# Mutational analysis of a minibinder against a SnoaL-like protein

The starting design is a 90-residue helical minibinder set against a SnoaL-like domain-containing protein from an unclassified Microbispora.

Target sequence: MPATPRDLLDRFQQAMLDFSPDSLADLFADEAIYEFVFWTPHRGPSQRYDGREEIRAGFRAAWGSVSKSPLTGFREVCVHETADAEVIISEGEMNAVNHATGRPFTSRFVLVLRARDGRIVHLRDYSDVLRTAAGLGRLTQLFDQVHAESAL

Starting binder sequence: SERERVTDEFRDKLESQLDELEELAERAKDNPALLDIVEEAYDNVKDQYDLLMAAKDGLDEEDVDFIDAAFDNNNFDYDKMGDMFRRRAR

Binder helix 1 rests on target T140 and F143. Helix 2 crosses the target's helical surface from L130 to L139 and reaches N98, T101 and R103, while helix 4 meets the target loop at H99 and A100, as well as Q141. All structures and outcomes here are computed, and none has been measured. Each trial mutates the incumbent, the best binder so far.

## Trial 1

E20V, D36G and N44H are applied together. Binder E20 packs on target T140, D36 forms a salt bridge with target R131, and N44 hydrogen-bonds to target N98, T101 and the G135 backbone.

Predicted binding is greatly reduced, and no reliable pose emerges. Losing the salt bridge, placing glycine in a helix or disturbing the asparagine's bonds could each be responsible.

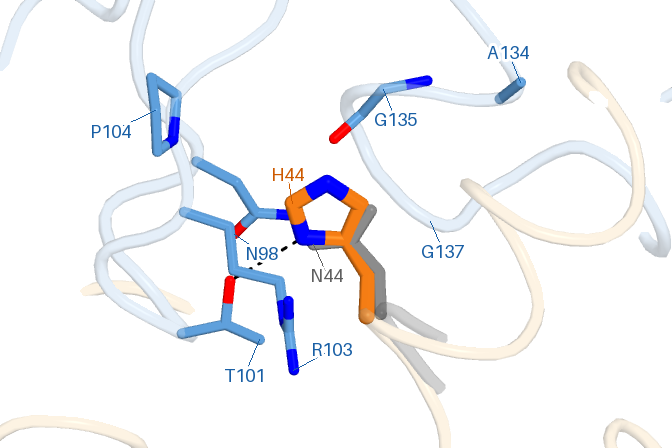
N44H near target N98, T101, R103 and G135, with the old side chain gray, the new one orange and target residues blue. Dashes in these pictures mark polar contacts in a single prediction; some don't hold up in repeat predictions, and the text doesn't count them.

## Trial 2

The mutations are E40Q, D43E and R86E. Binder E40 lies against target A134 and G135, D43 against target R103, and R86 bonds to the backbone of target H99 and A100.

The variant shows reduced predicted binding and an uncertain placement. Charge reversal at position 86 is the most drastic change, but its effect is not isolated.

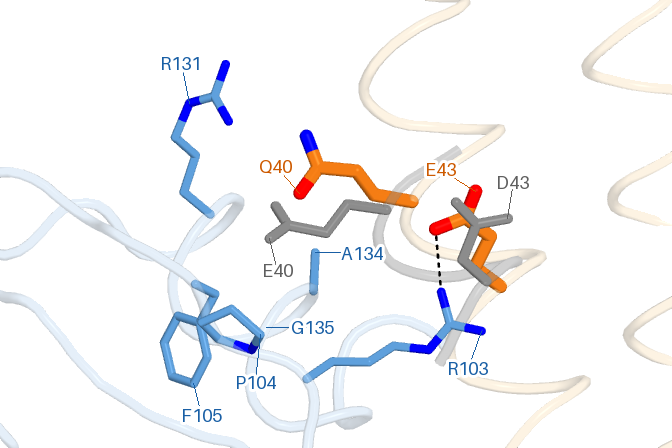
E40Q and D43E beside target R103, A134 and G135.

## Trial 3

R86K alone replaces the arginine that hydrogen-bonds to the backbone of target H99 and A100.

Predicted binding is essentially unchanged, so the incumbent stays. Lysine keeps the positive charge but only grazes those residues, suggesting that the arginine's bonds are dispensable.

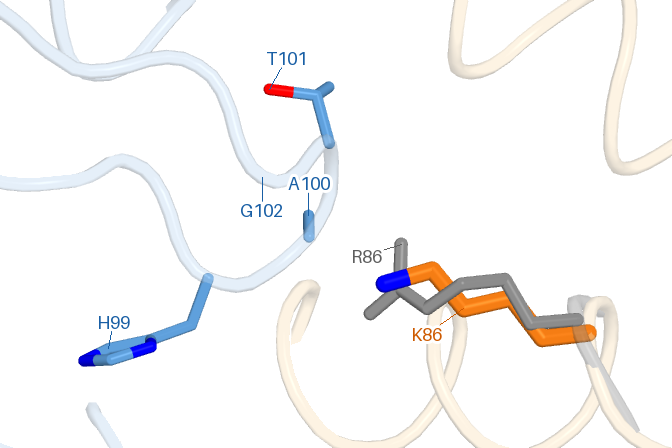
R86K beside target H99 and A100.

## Trial 4

This trial combines N31S, A33E and G82A. Binder N31 is a loop residue without a stable target contact, A33 brushes target R131, and G82 brushes target A100.

Predicted binding is improved, and all three mutations enter the incumbent. A82 packs on target A100, and binder N44 gains a bond to the target A134 backbone; S31 and E33 add no contact. Alanine may fill a small gap and steady helix 4, although the credit cannot be divided.

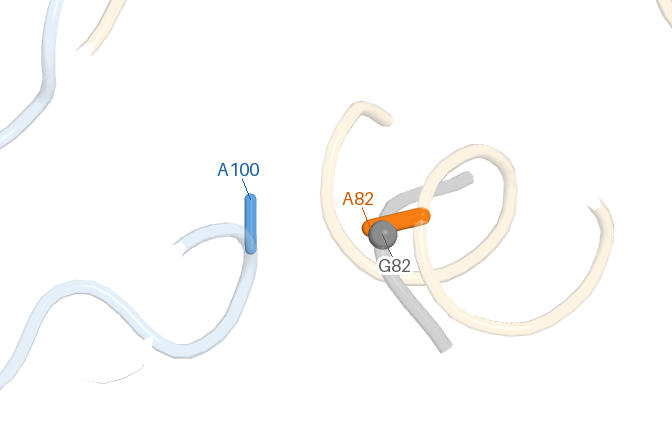
G82A beside target A100.

## Trial 5

L21F enlarges a helix 1 residue that packs on target T140.

The result is a large reduction in predicted binding, with no dependable pose. Both side chains are hydrophobic, so the likely problem is shape: a rigid ring may not fit where leucine does.

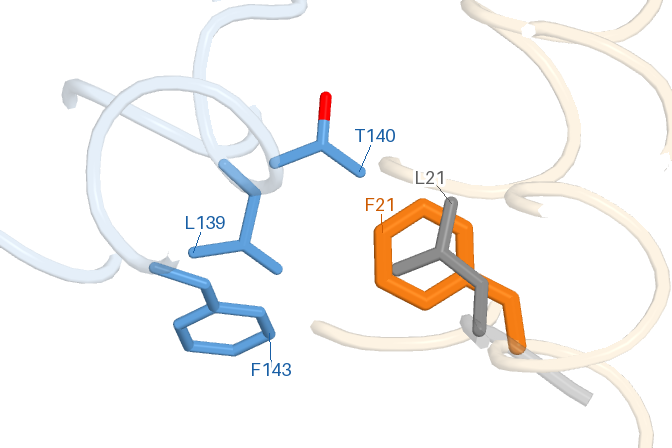
L21F near target L139, T140 and F143.

## Trial 6

I37Q is paired with Y78K. Binder I37 packs on target L130 and R131, and Y78 hydrogen-bonds to target Q141.

Predicted binding is sharply reduced, and the binder has no well-defined position. Both mutations exchange nonpolar surface for a flexible polar side chain, and either could undermine packing.

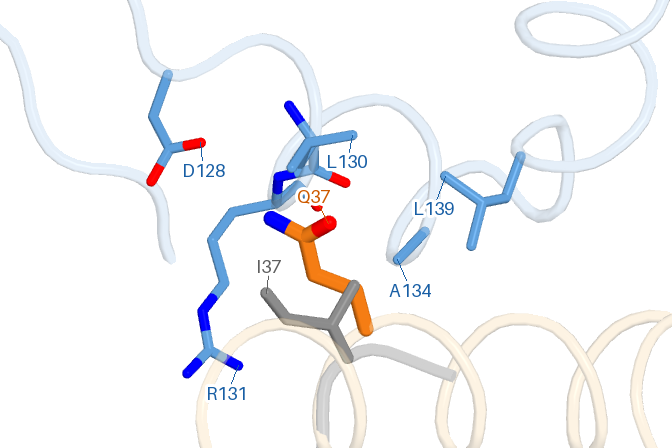
I37Q, overlaid on the incumbent's pose, near target L130, R131 and A134.

## Trial 7

L24K and D79S affect separate helices. Binder L24 packs on target F143, while D79 packs on target H99 and bonds to the target A100 backbone.

Together they reduce predicted binding. K24 still lies against target F143, though a charged residue probably suits that ring less well. S79 loses the hydrogen bond and only skims target S67, H99 and A100.

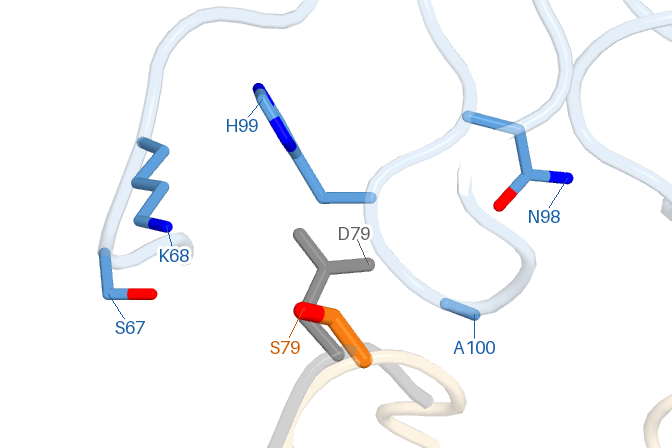
D79S near target S67, H99 and A100.

## Trial 8

D79R changes only the aspartate that contacts target H99 and the A100 backbone.

Predicted binding is reduced. Arginine packs on target K68 and H99 but, like serine, lacks the backbone bond. That shared loss suggests the aspartate serves as a hydrogen-bond acceptor, and the positive charge near target K68 may add a penalty.

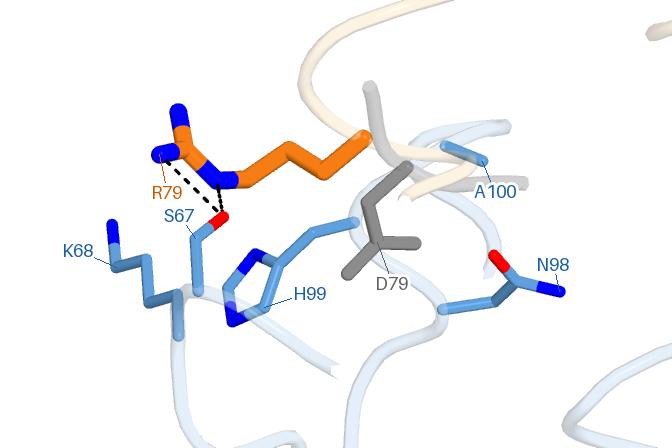
D79R near target K68, H99 and A100.

## Trial 9

E40A accompanies Y78K. Binder E40 covers target A134 and G135, and Y78 bonds to target Q141.

The pair greatly reduces predicted binding and leaves the pose unresolved. Y78K is shared with trial 6, which implicates the tyrosine, although each partner mutation also alters a contact.

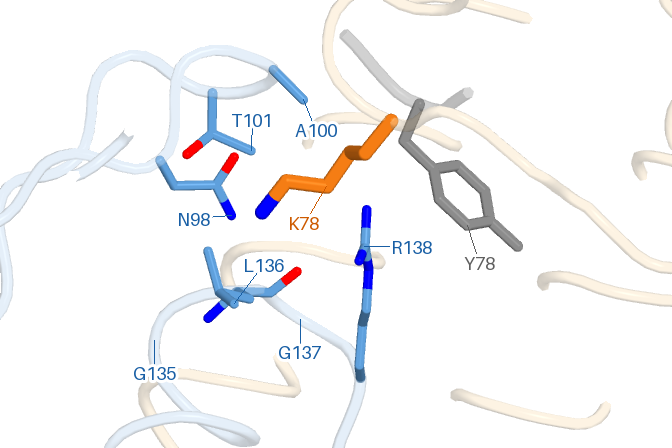
Y78K, overlaid on the incumbent's pose, near target G135, G137 and R138.

## Trial 10

The mutations are D19S and E33R. Binder D19 has no lasting target contact, and E33 just reaches target R131.

Predicted binding stays about the same, and neither is adopted. S19 makes no steady contact, R33 remains marginal, and binder N44 loses its bond to the target A134 backbone. Neither that bond nor the charge at position 33 therefore seems decisive.

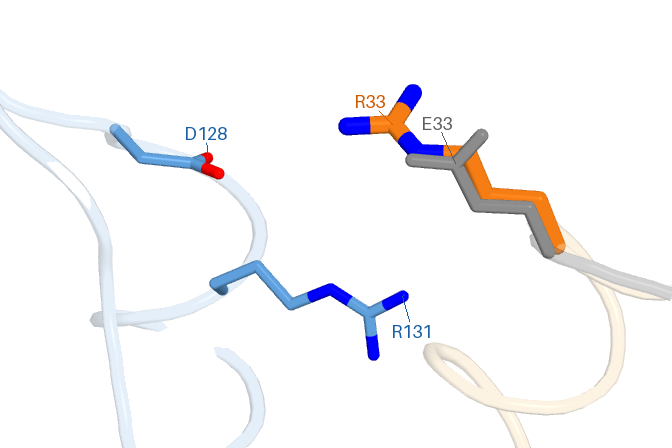
E33R near target D128 and R131.

## Trial 11

Q17Y, E33D and R86V are introduced together. Binder Q17 packs on target T140, E33 grazes target R131, and R86 bonds to the target A100 backbone.

A large reduction in predicted binding follows, without a trustworthy pose. The earlier tolerance at positions 33 and 86 casts suspicion on the bulky tyrosine, but aspartate and valine are both relatively poor helix formers and may contribute.

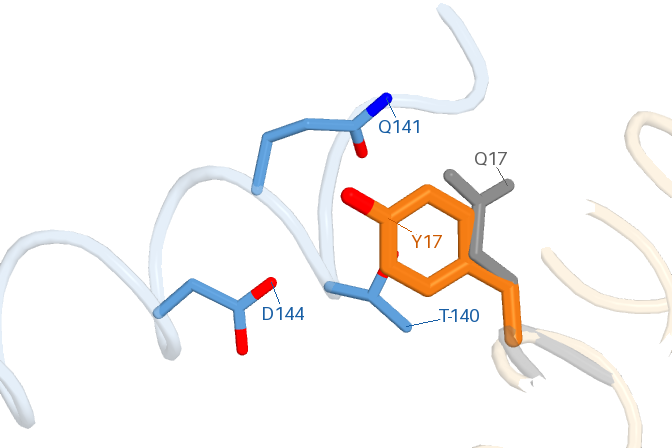
Q17Y, overlaid on the incumbent's pose, near target T140, Q141 and D144.

## Trial 12

Q48I and A55G both lie in helix 2. Binder Q48 makes glancing contact with target A100, and A55 has no stable contact.

Predicted binding is improved, making this variant the incumbent. I48 packs on target A100 and T101, whose methyl groups suit a hydrophobic partner, and the binder F76 backbone gains a bond to target R138. Isoleucine is the more obvious contributor, but G55, though still without a contact, could act indirectly.

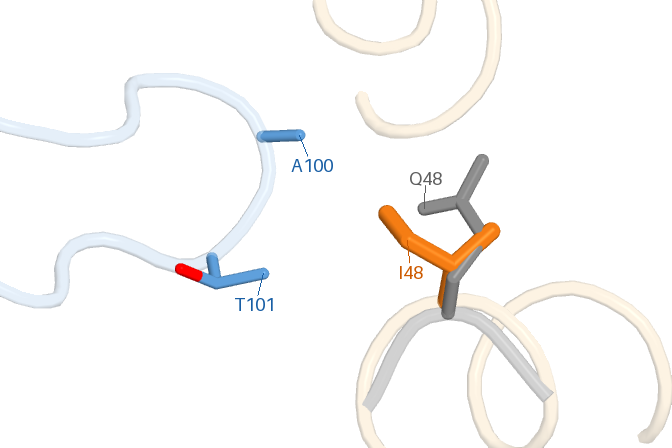
Q48I beside target A100 and T101.

## Trial 13

E20Q is combined with F76I. Binder E20 packs on target T140 near the like charge of target D144, and loop residue F76 bonds through its backbone to target R138.

The combination reduces predicted binding. Q20 keeps its packing and removes the like charge, but I76 loses the bond and scarcely meets target R138. The branched isoleucine may reshape the loop, offsetting any electrostatic benefit.

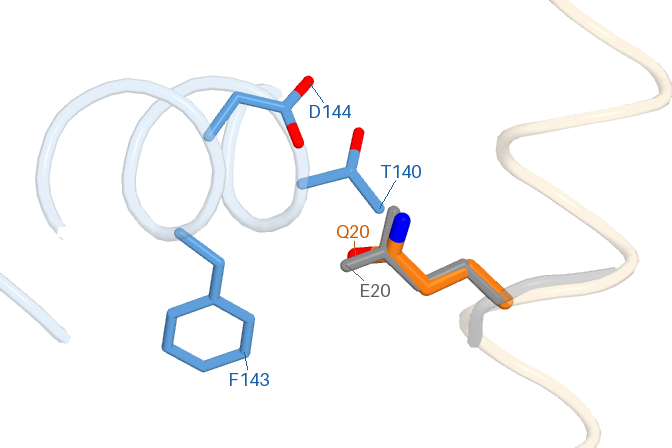
E20Q near target T140, F143 and D144.

## Trial 14

A70N alters a helix 3 residue with no stable target contact.

Predicted binding is reduced. N70 also stays clear of the target, yet binder Y78 loses its packing on target R138 while binder D77 comes against target V66. Asparagine favors helices less than alanine and may shift the segment leading into helix 4.

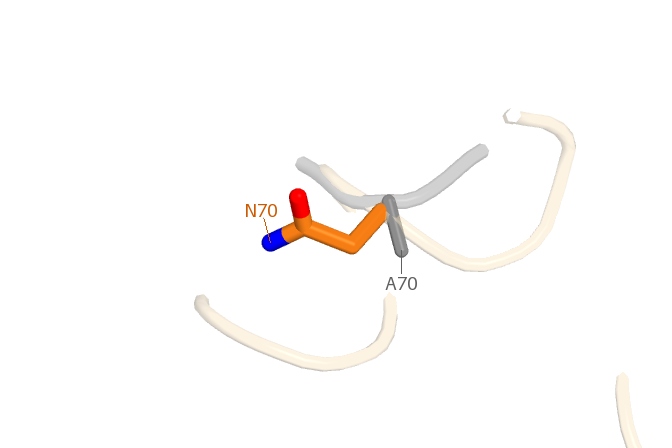
A70N, with no target residue near enough to draw.

## Trial 15

Q17K and E20K replace binder residues that both pack on target T140, with E20 also close to target D144.

The variant has reduced predicted binding. K17 keeps its packing and adds a hydrogen bond to target T140, and K20 forms a salt bridge with target D144, while binder I48 loses contact with target A100. The new bonds do not explain the result; fixing flexible lysines in place may cost more than they return.

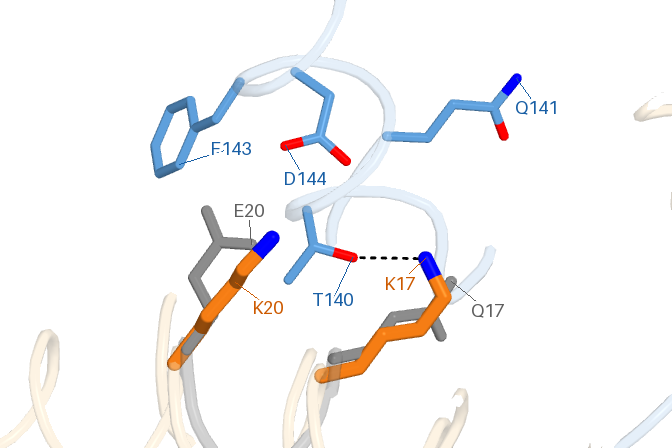
Q17K and E20K near target T140 and D144.

## Trial 16

E20K is now paired with D47W. Binder E20 sits by target T140 and D144, while D47 packs on target T101 and forms a salt bridge with target R103.

Predicted binding is severely reduced, with no settled pose. Because K20 allowed a pose in trial 15, tryptophan is the likelier cause: it removes the arginine's charged partner and adds considerable bulk.

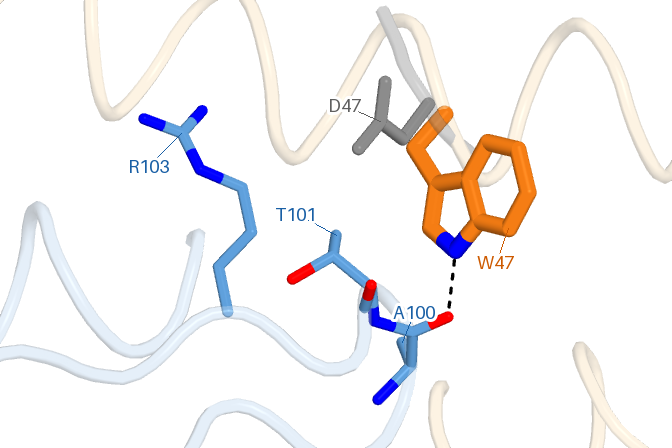
D47W near target A100, T101 and R103.

## Trial 17

K13M changes a helix 1 residue that has no persistent target contact.

It improves predicted binding and is carried into the incumbent. M13 makes no steady contact either, so the interface offers no explanation. Methionine might stabilize the binder's own helical packing.

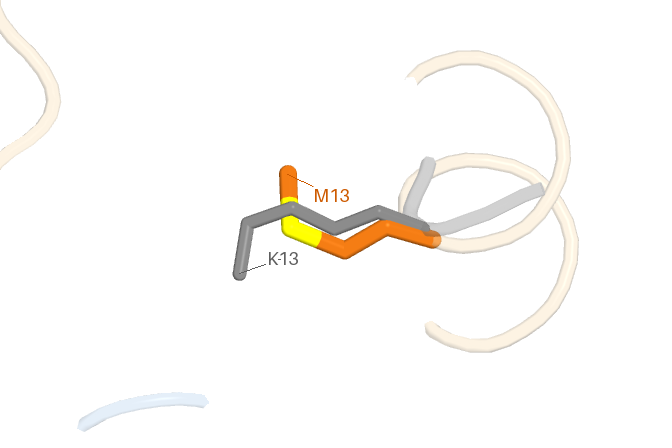
K13M, with no target residue near enough to draw.

## Trial 18

A70N is applied to the incumbent carrying M13, again replacing a helix 3 alanine without a stable target contact.

Predicted binding is greatly reduced, and the pose becomes unreliable. Seen in two backgrounds, the loss suggests that A70 supports the binder's shape.

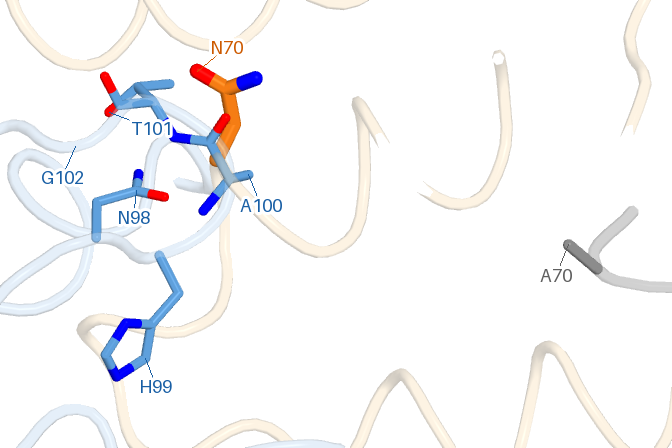
A70N, overlaid on the incumbent's pose, with target N98 to G102.

## The final design and the target's preferences

The best design comes from trial 17 and carries K13M, N31S, A33E, Q48I, A55G and G82A. Its predicted binding is greatly improved over the start, with a confidently modelled interface.

Final binder sequence: SERERVTDEFRDMLESQLDELEELAERAKDSPELLDIVEEAYDNVKDIYDLLMAGKDGLDEEDVDFIDAAFDNNNFDYDKMADMFRRRAR

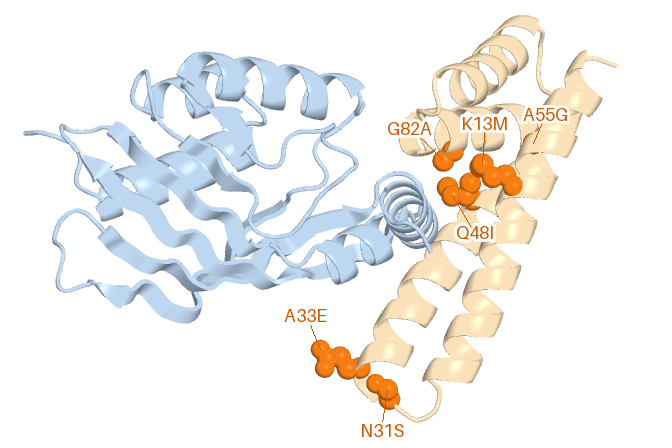
The final complex, with the target pale blue, the binder pale orange and side chains that differ from the start as orange spheres.

The predictions favor compact nonpolar side chains at the packing sites: binder L21 on target T140, L24 on target F143, I37 on target L130 and R131, and I48 and A82 on the target loop at A100 and T101. Among polar contacts, they favor binder N44 bonding to target N98, T101 and nearby backbone, D36 and D47 pairing with target R131 and R103, and D79 bonding to the target A100 backbone. Binder Y78 and the F76 backbone engage target R138, with the tyrosine also reaching Q141. Of these positions, only 21 and 79 are tested alone, so the other preferences are more tentative.

Binder position 33 appears to accept either charge, and position 86 either arginine or lysine. Away from the interface, the predictions favor M13 and A70. They argue against phenylalanine at 21, arginine at 79 and asparagine at 70, and less directly against aromatic bulk at 17 or 47, lysine at 78, and lysines at 17 and 20 together, even when these form new bonds.